The target is an integron gene cassette protein.

Target sequence: MQADDQVGDGVSAELAAFLRDAGGGRLVKIAPSVCSACDGRVFFVLVDDIEGGAERECSACGSRAFIADSEEFWEDADPRAAGCPCGSEEFEAAIAFSLADDGSVRWVTVGLRCRQDGVLGVYADWKIDYSPTDHLLSMV

Starting minibinder sequence: PFRLLFRKDVEVDGNLYTIYIYEDEDGNPEIEVYDEDGNRVEIYPEELAEYYDAYLDFYLRRR

In silico complex, binder last:
């Protein structure tokens, strides 16, 4: 009975479990990245792993979207392409939102699973220190 | 607390291992390897070092 965690449809079991473990027991909501234009689930991803922020590009159709509030500070970011040690740059993506007691988002974690060999990693994470935050939950 | 960065499940000669890589507060990677029974191992097959080296290169933002 695990009433505090929530995982959205379409996240692979491995990626969901990995993100739950990376959350360290905190309450999280985990949602898949799904391309809004073509329903693709495989992405190229740009991340700033120091300051935070991420932008995904659908590998099937090229549609781009910012993860959570990344657009707000992307001008100041130093983004780099996410890559797997195997050489692939194609990933399943899922976003974990760590929640405060009142349900507000306080931390964003970008989890990627390599499409080629299944390596799992946290590619970016960053703090949310403002309100309101409900709008972030759909920006995956 | 350490930040989990990486997980890979690897089979070497029929034995399953899980590699975890964590980042400490100074930015240094720390590796933990577990066998299929969940026990942490300190001496593991040389093939697993290959994954650590590849991840370290990736962690330094190489493609």
């Amino acid at each position: 009975m695990q009433a505090d965690d929530q995982v959205g449809d379409g996240v692979s079991a491995e990626l969901a479990a990995f993100l739950r473990d990376a959350g360290g027991g905190r309450l999280v909501k985990i949602a898949p990245s799904v391309c809004s234009a073509c329903d693709g689930r495989v992405f190229f991803v740009l991340v700033d792993d120091i300051e935070g922020g991420a932008e995904r590009e659908c590998s099937a159709c090229g549609s781009r979207a910012f993860i959570a509030d990344s657009e707000e500070f992307w001008e100041d970011a130093d983004p780099r392409a996410a890559g797997c040690p195997c050489g692939s740059e194609e990933f399943e993506a899922a976003i974990a939102f760590s929640l405060a007691d009142d349900g507000s988002v306080r931390w964003v974690t970008v989890g990627l699973r390599c499409r080629q060999d299944g390596v799992l990693g946290v590619y970016a994470d960053w703090k949310i220190d403002y309100s309101p935050t409900d709008h972030l939950l759909s920006m995956v | 607390p350490f930040r989990l960065l990486f997980r890979k499940d690897v089979e070497v000669d029929g034995n399953l291992y899980t590699i975890y890589i964590y980042e400490d507060e100074d930015g240094n990677p720390e590796i933990e390897v577990y066998d299929e029974d969940g026990n942490r191992v300190e001496i593991y097959p040389e093939e697993l070092a290959e994954y650590y080296d590849a991840y370290l290169d990736f962690y330094l933002r190489r493609r």

All structures and effects on binding are computed predictions, presumably reasonable but not measured.

## Variant 1: position 8

K8->M on the binder sends predicted binding far above that of the starting design. In the binder's first strand, K8 forms a salt bridge with target D117, hydrogen bonds to its backbone and rests against target V119. Methionine keeps only the V119 contact, while binder F6 shifts from V119 to target G121 and binder Y55 settles onto target P85 and V119. A nonpolar side chain appears to suit this patch better than a charged one. The change is carried forward.

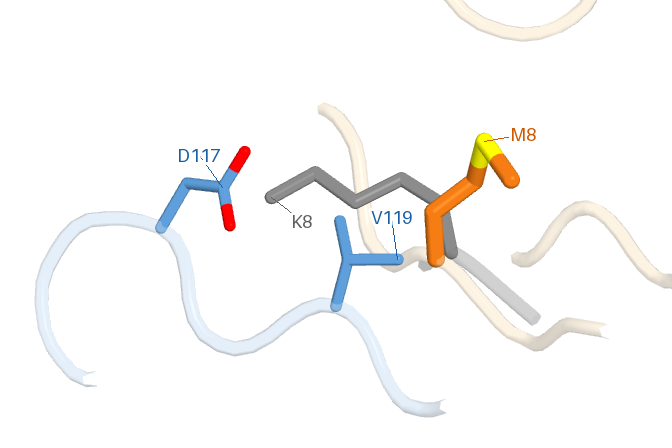
K8->M beside target D117 and V119, with the old side chain in gray, the new one in orange and target residues in blue. Each close-up shows one of several predicted models, with close polar atoms joined by dashes; only those that persist from model to model count as bonds in the text.

## Variant 2: position 20

Following Y20->R, the modelled complex shows impaired binding. Y20, in the binder's second strand, has no stable contact with the target. Arginine forms a salt bridge with target D49, hydrogen bonds to its backbone and lies against target I50, but the binder adopts a different pose. The new contacts apparently do not make up for leaving the earlier arrangement, and variant 1 remains the running best.

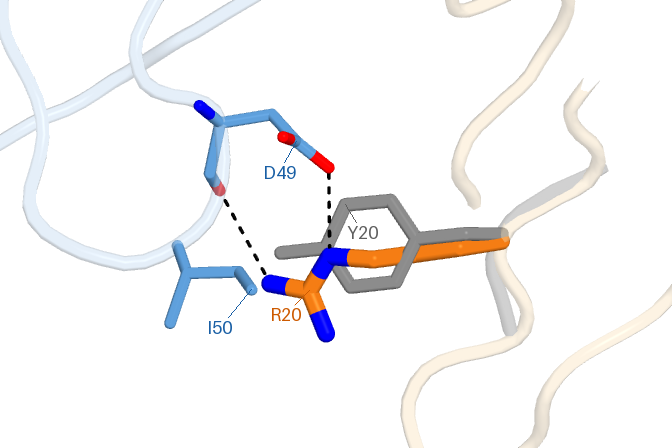
Y20->R near target D49 and I50, with the old binder laid onto the new pose.

## Variant 3: positions 7, 20, 51 and 62

With R7->Q, Y20->R, Y51->K and R62->F, predicted engagement of the target intensifies. Binder Q7 preserves the backbone hydrogen bond with target L120 and the packing against target F18 and L120. Binder R20 this time forms a salt bridge with target D21. In the binder's helix, position 51 stays out of contact, and F62 adds target R80 to the existing contact with target D49. This comparison cannot apportion the gain, and all four changes are carried forward.

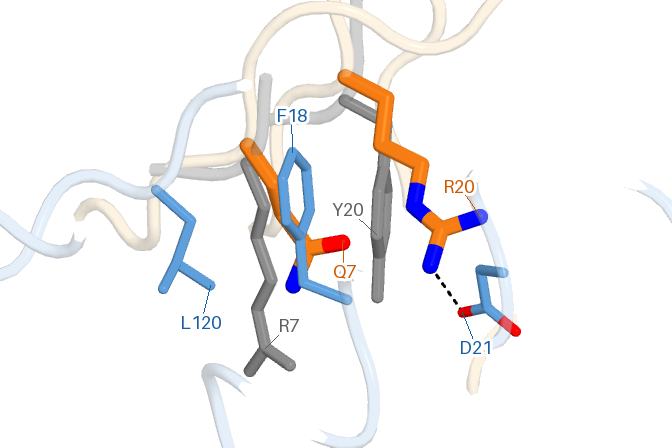
R7->Q and Y20->R with target F18, D21 and L120.

## Variant 4: positions 7, 31, 55 and 62

Benchmarked against the running best, the variant with Q7->R, I31->V, Y55->F and F62->R ranks far lower for predicted binding. The pose shifts, taking binder position 7 from target F18 and L120 to target A124 and D125. Binder F55 retains target P85 but loses V119 and the hydrogen bond to D117. Binder R62 only grazes the target, and position 31 remains out of contact. Loss of the backbone pairing with L120 is a plausible cost, although no single change can be blamed. None is kept.

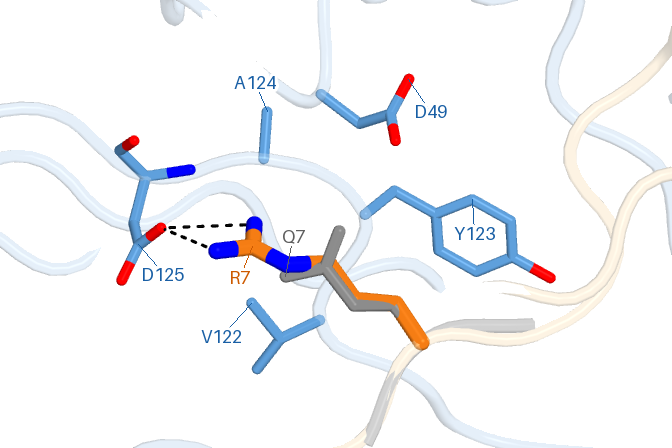
Q7->R near target Y123, A124 and D125, with the old binder superimposed on the new pose.

## Variant 5: position 7

With the running best as the baseline, Q7->L lowers predicted affinity for the target. Leucine and glutamine both sit against target F18 and L120, and both allow the backbone hydrogen bond with L120. The contacts therefore do not explain the decline. The binder keeps Q7.

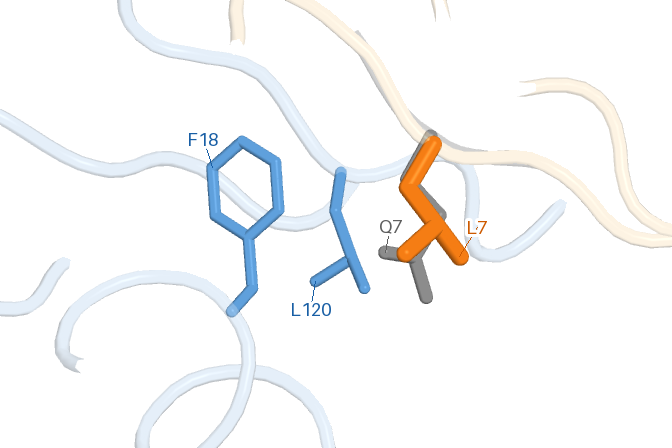
Q7->L beside target F18 and L120.

## Variant 6: position 55

Y55->L leaves the binder's modelled hold on the target tighter than that of the running best. The helix residue Y55 packs against target P85 and V119 and hydrogen bonds to target D117, whereas leucine only brushes P85 and V119. Further along the helix, binder F58 gains target C84, and binder F62 gains target Y123 and a backbone hydrogen bond to target R80. The smaller side chain may let the end of the helix seat more closely. This variant becomes the running best.

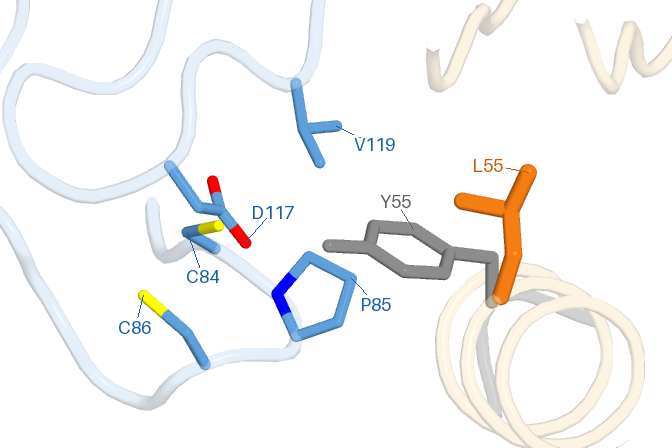
Y55->L with target C84, P85, C86, D117 and V119.

## Variant 7: positions 2 and 32

F2->G and E32->I on the binder move predicted binding up from the running best. Neither position 2, in a loop, nor position 32, in the third strand, makes a lasting target contact before or after, so the contacts offer no explanation. An effect on the binder's own fold is possible, since isoleucine favors strands, but the two changes are not separated. Both are carried forward.

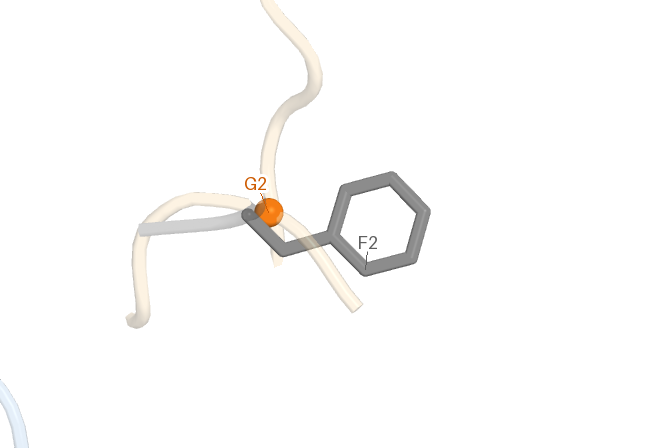
F2->G, with no target residue close enough to be drawn.

## Variant 8: position 37

Following D37->N, the complex shows essentially unchanged predicted binding. The change removes a negative charge from a binder loop, where neither side chain engages the target, which is consistent with the neutral result. Variant 7 remains the running best.

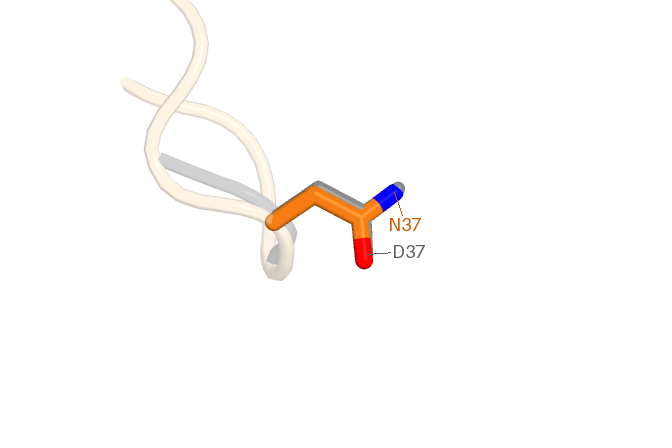
D37->N, with no target residue near enough to appear.

## Variant 9: position 6

Predicted engagement of the target by the F6->Y variant persists about unchanged. Either ring, projecting from the binder's first strand, lies against target G121 and Y123. The added hydroxyl finds no hydrogen bond partner on the target, and binder F62 loses its contact with target D49 at no evident cost. F6 is retained.

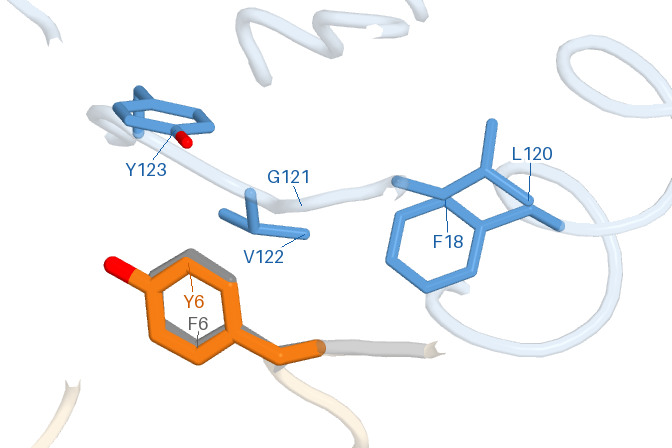
F6->Y with target F18 and the stretch from L120 to Y123.

## Variant 10: position 62

Benchmarked against the running best, the F62->R variant ranks about equally for predicted binding. Binder F62 contacts target V47, D49 and Y123 and makes a backbone hydrogen bond to target R80. Arginine exchanges these for a salt bridge with D49, while binder R20 adds packing against target D21. Charge pairing seems able to stand in for aromatic packing here, but the change is not adopted.

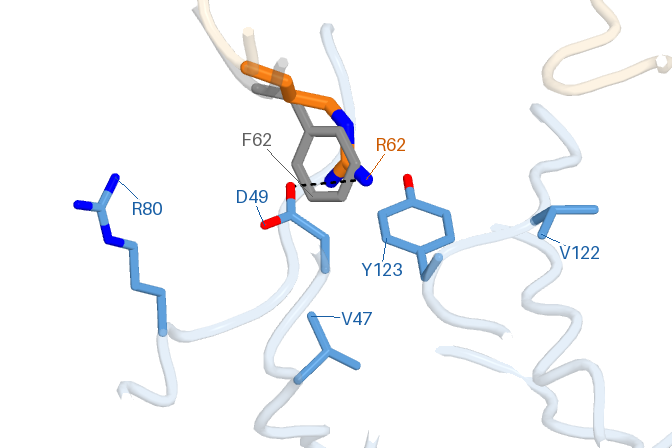
F62->R among target V47, D49, R80, V122 and Y123.

## Variant 11: positions 3, 9, 55 and 62

Relative to the running best, R3->Q, D9->E, L55->K and F62->N together lower predicted affinity. Binder position 3 trades its salt bridge with target D125 for a hydrogen bond, and position 9 loses a faint contact with target L120. Binder K55 leans on target P85, while N62 hydrogen bonds to target R80 without the packing that phenylalanine supplies.

Elsewhere, binder F6 moves from target G121 and Y123 to P85 and V119. Binder L5 stops packing against target V122, whose backbone gains a hydrogen bond from binder Y59. The lost charge pair and rearranged packing may both contribute, and the changes are discarded.

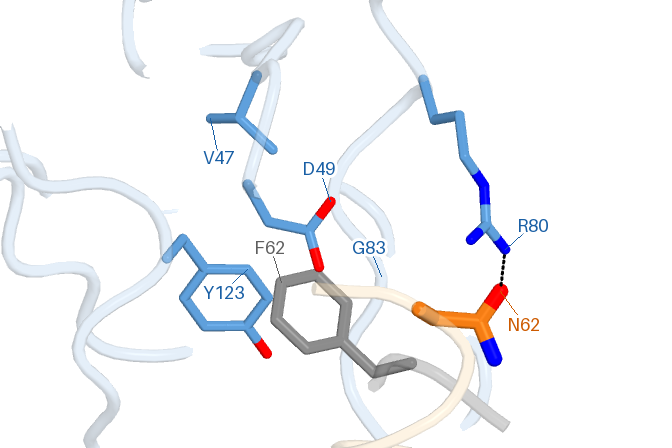
F62->N among target V47, D49, R80, G83 and Y123.

## Variant 12: position 20

R20->Y leaves the binder's predicted hold on the target looser. Restoring the original tyrosine removes the salt bridge with target D21 and supplies nothing in its place, which suggests that this charge pair contributes. Its value appears to depend on context, since arginine is unfavorable in variant 2, where it meets target D49 in another pose. R20 stays in the binder.

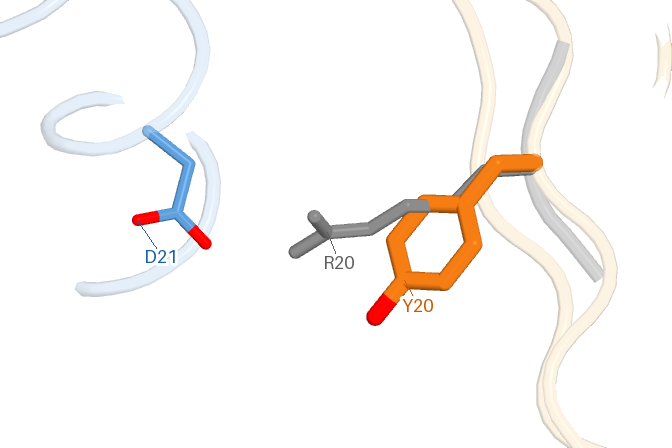
R20->Y beside target D21.

## Variant 13: positions 4, 5, 6 and 20

L4->R, L5->A, F6->L and R20->N on the binder bring predicted binding far below the running best. Binder L4 nestles against target F18, D21 and A22, L5 pairs with the backbone of target V122, and F6 covers target G121 and Y123. Their replacements make only glancing contacts. The salt bridge from position 20 to D21 also disappears, and binder F58 and F62 lose contacts. The large drop probably reflects a general loosening of the interface, and none of the changes is kept.

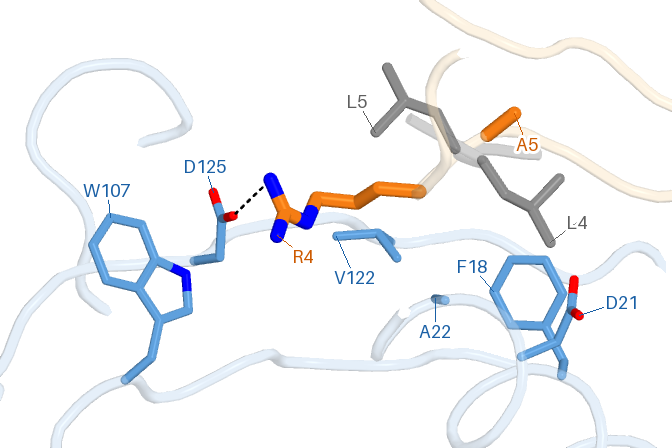
L4->R and L5->A with target F18, D21, A22, W107, V122 and D125.

## Variant 14: positions 5 and 6

Following L5->V and F6->M, the modelled complex binds about as well as the running best. Binder V5 loses packing against target V122 but keeps the backbone hydrogen bond. Binder M6 lightly touches target F18, V119, L120, G121 and Y123, while binder F58 and F62 lose contact with target Y123 and D49, respectively. This tolerance suggests that strand pairing matters more here than the exact nonpolar side chains. The running best is unchanged.

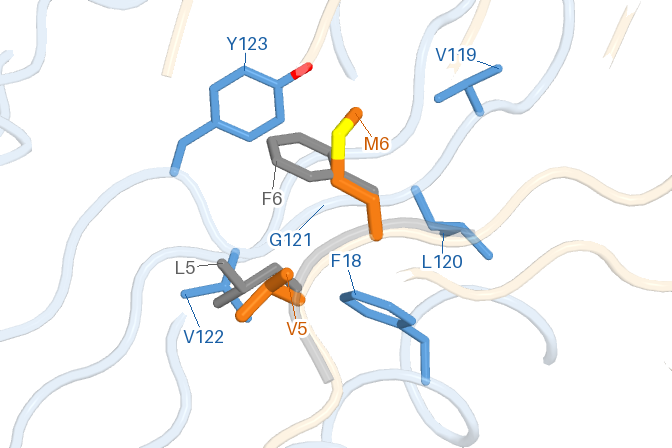
L5->V and F6->M with target F18 and the stretch from V119 to Y123.

## Variant 15: positions 6, 31, 37 and 62

With F6->P, I31->V, D37->N and F62->R, predicted engagement of the target wanes sharply. The binder cannot be placed reliably, so no new contacts can be assigned. D37->N and F62->R are each neutral alone, and binder I31 lies outside the interface. Proline is the likeliest cause, because it lacks an amide hydrogen and tends to distort strands. However, I31->V also occurs in variant 4 and is never tested alone. All four changes are dropped.

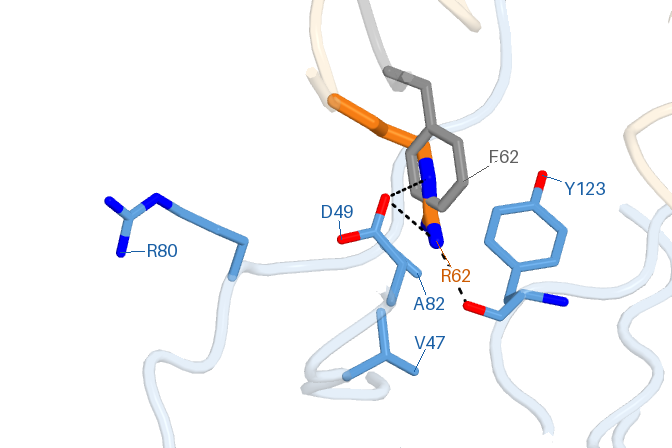
F62->R with target V47, D49, R80, A82 and Y123.

## Variant 16: position 62

Benchmarked against the running best, the F62->L variant ranks about equally for computed binding. Leucine merely skims target D49, giving up the contacts with target V47 and Y123 and the backbone hydrogen bond to target R80. Together with variant 10, this implies that the binder depends little on the contacts of F62. The change is not adopted.

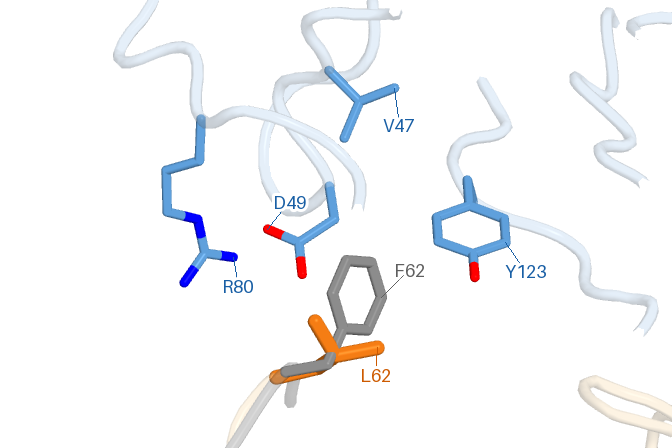
F62->L among target V47, D49, R80 and Y123.

## What the predictions favor

The best design overall is variant 7, which has a confidently modelled interface and far better predicted binding than the start. It carries F2->G, R7->Q, K8->M, Y20->R, E32->I, Y51->K, Y55->L and R62->F.

Final sequence: PGRLLFQMDVEVDGNLYTIRIYEDEDGNPEIIVYDEDGNRVEIYPEELAEKYDALLDFYLRFR

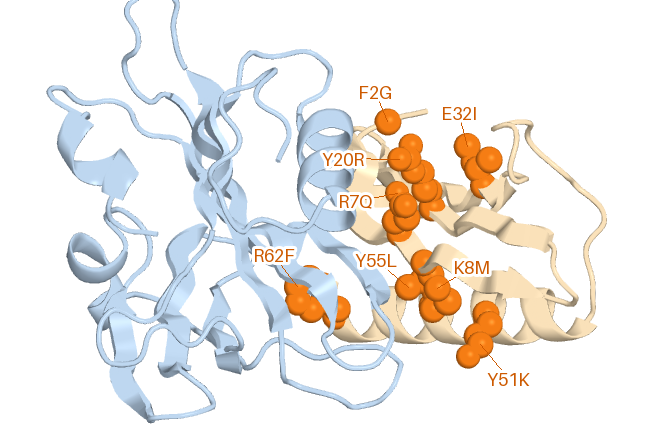
The whole final complex, with the target in pale blue, the binder in pale orange and side chains that differ from the start as orange spheres.

The predictions favor a binder whose first strand pairs with the target's strand, through backbone hydrogen bonds from positions 5 and 7 to target V122 and L120. Nonpolar side chains flank this pairing, with binder L4 against target F18 and A22, F6 against G121 and Y123, and M8 against V119. Position 8 strongly prefers methionine to lysine, and position 7 prefers glutamine to leucine. Position 6 accepts tyrosine, or methionine alongside valine at position 5.

Around the strand, the favored design pairs binder R3 and R20 with target D125 and D21, although only R20 is tested alone. In the helix, leucine is preferred to tyrosine at position 55, and the ring of F58 covers target G83 to P85 and Y123. Binder position 62 accepts phenylalanine, arginine or leucine.

The predictions argue against removing the salt bridge to target D21 and against changes that shift the pose. On the evidence of combined changes, they also disfavor proline in the first strand and wholesale replacement of positions 4 to 6. Polar contacts need not be preserved for their own sake, as both single changes that give up a bond to target D117 improve predicted binding.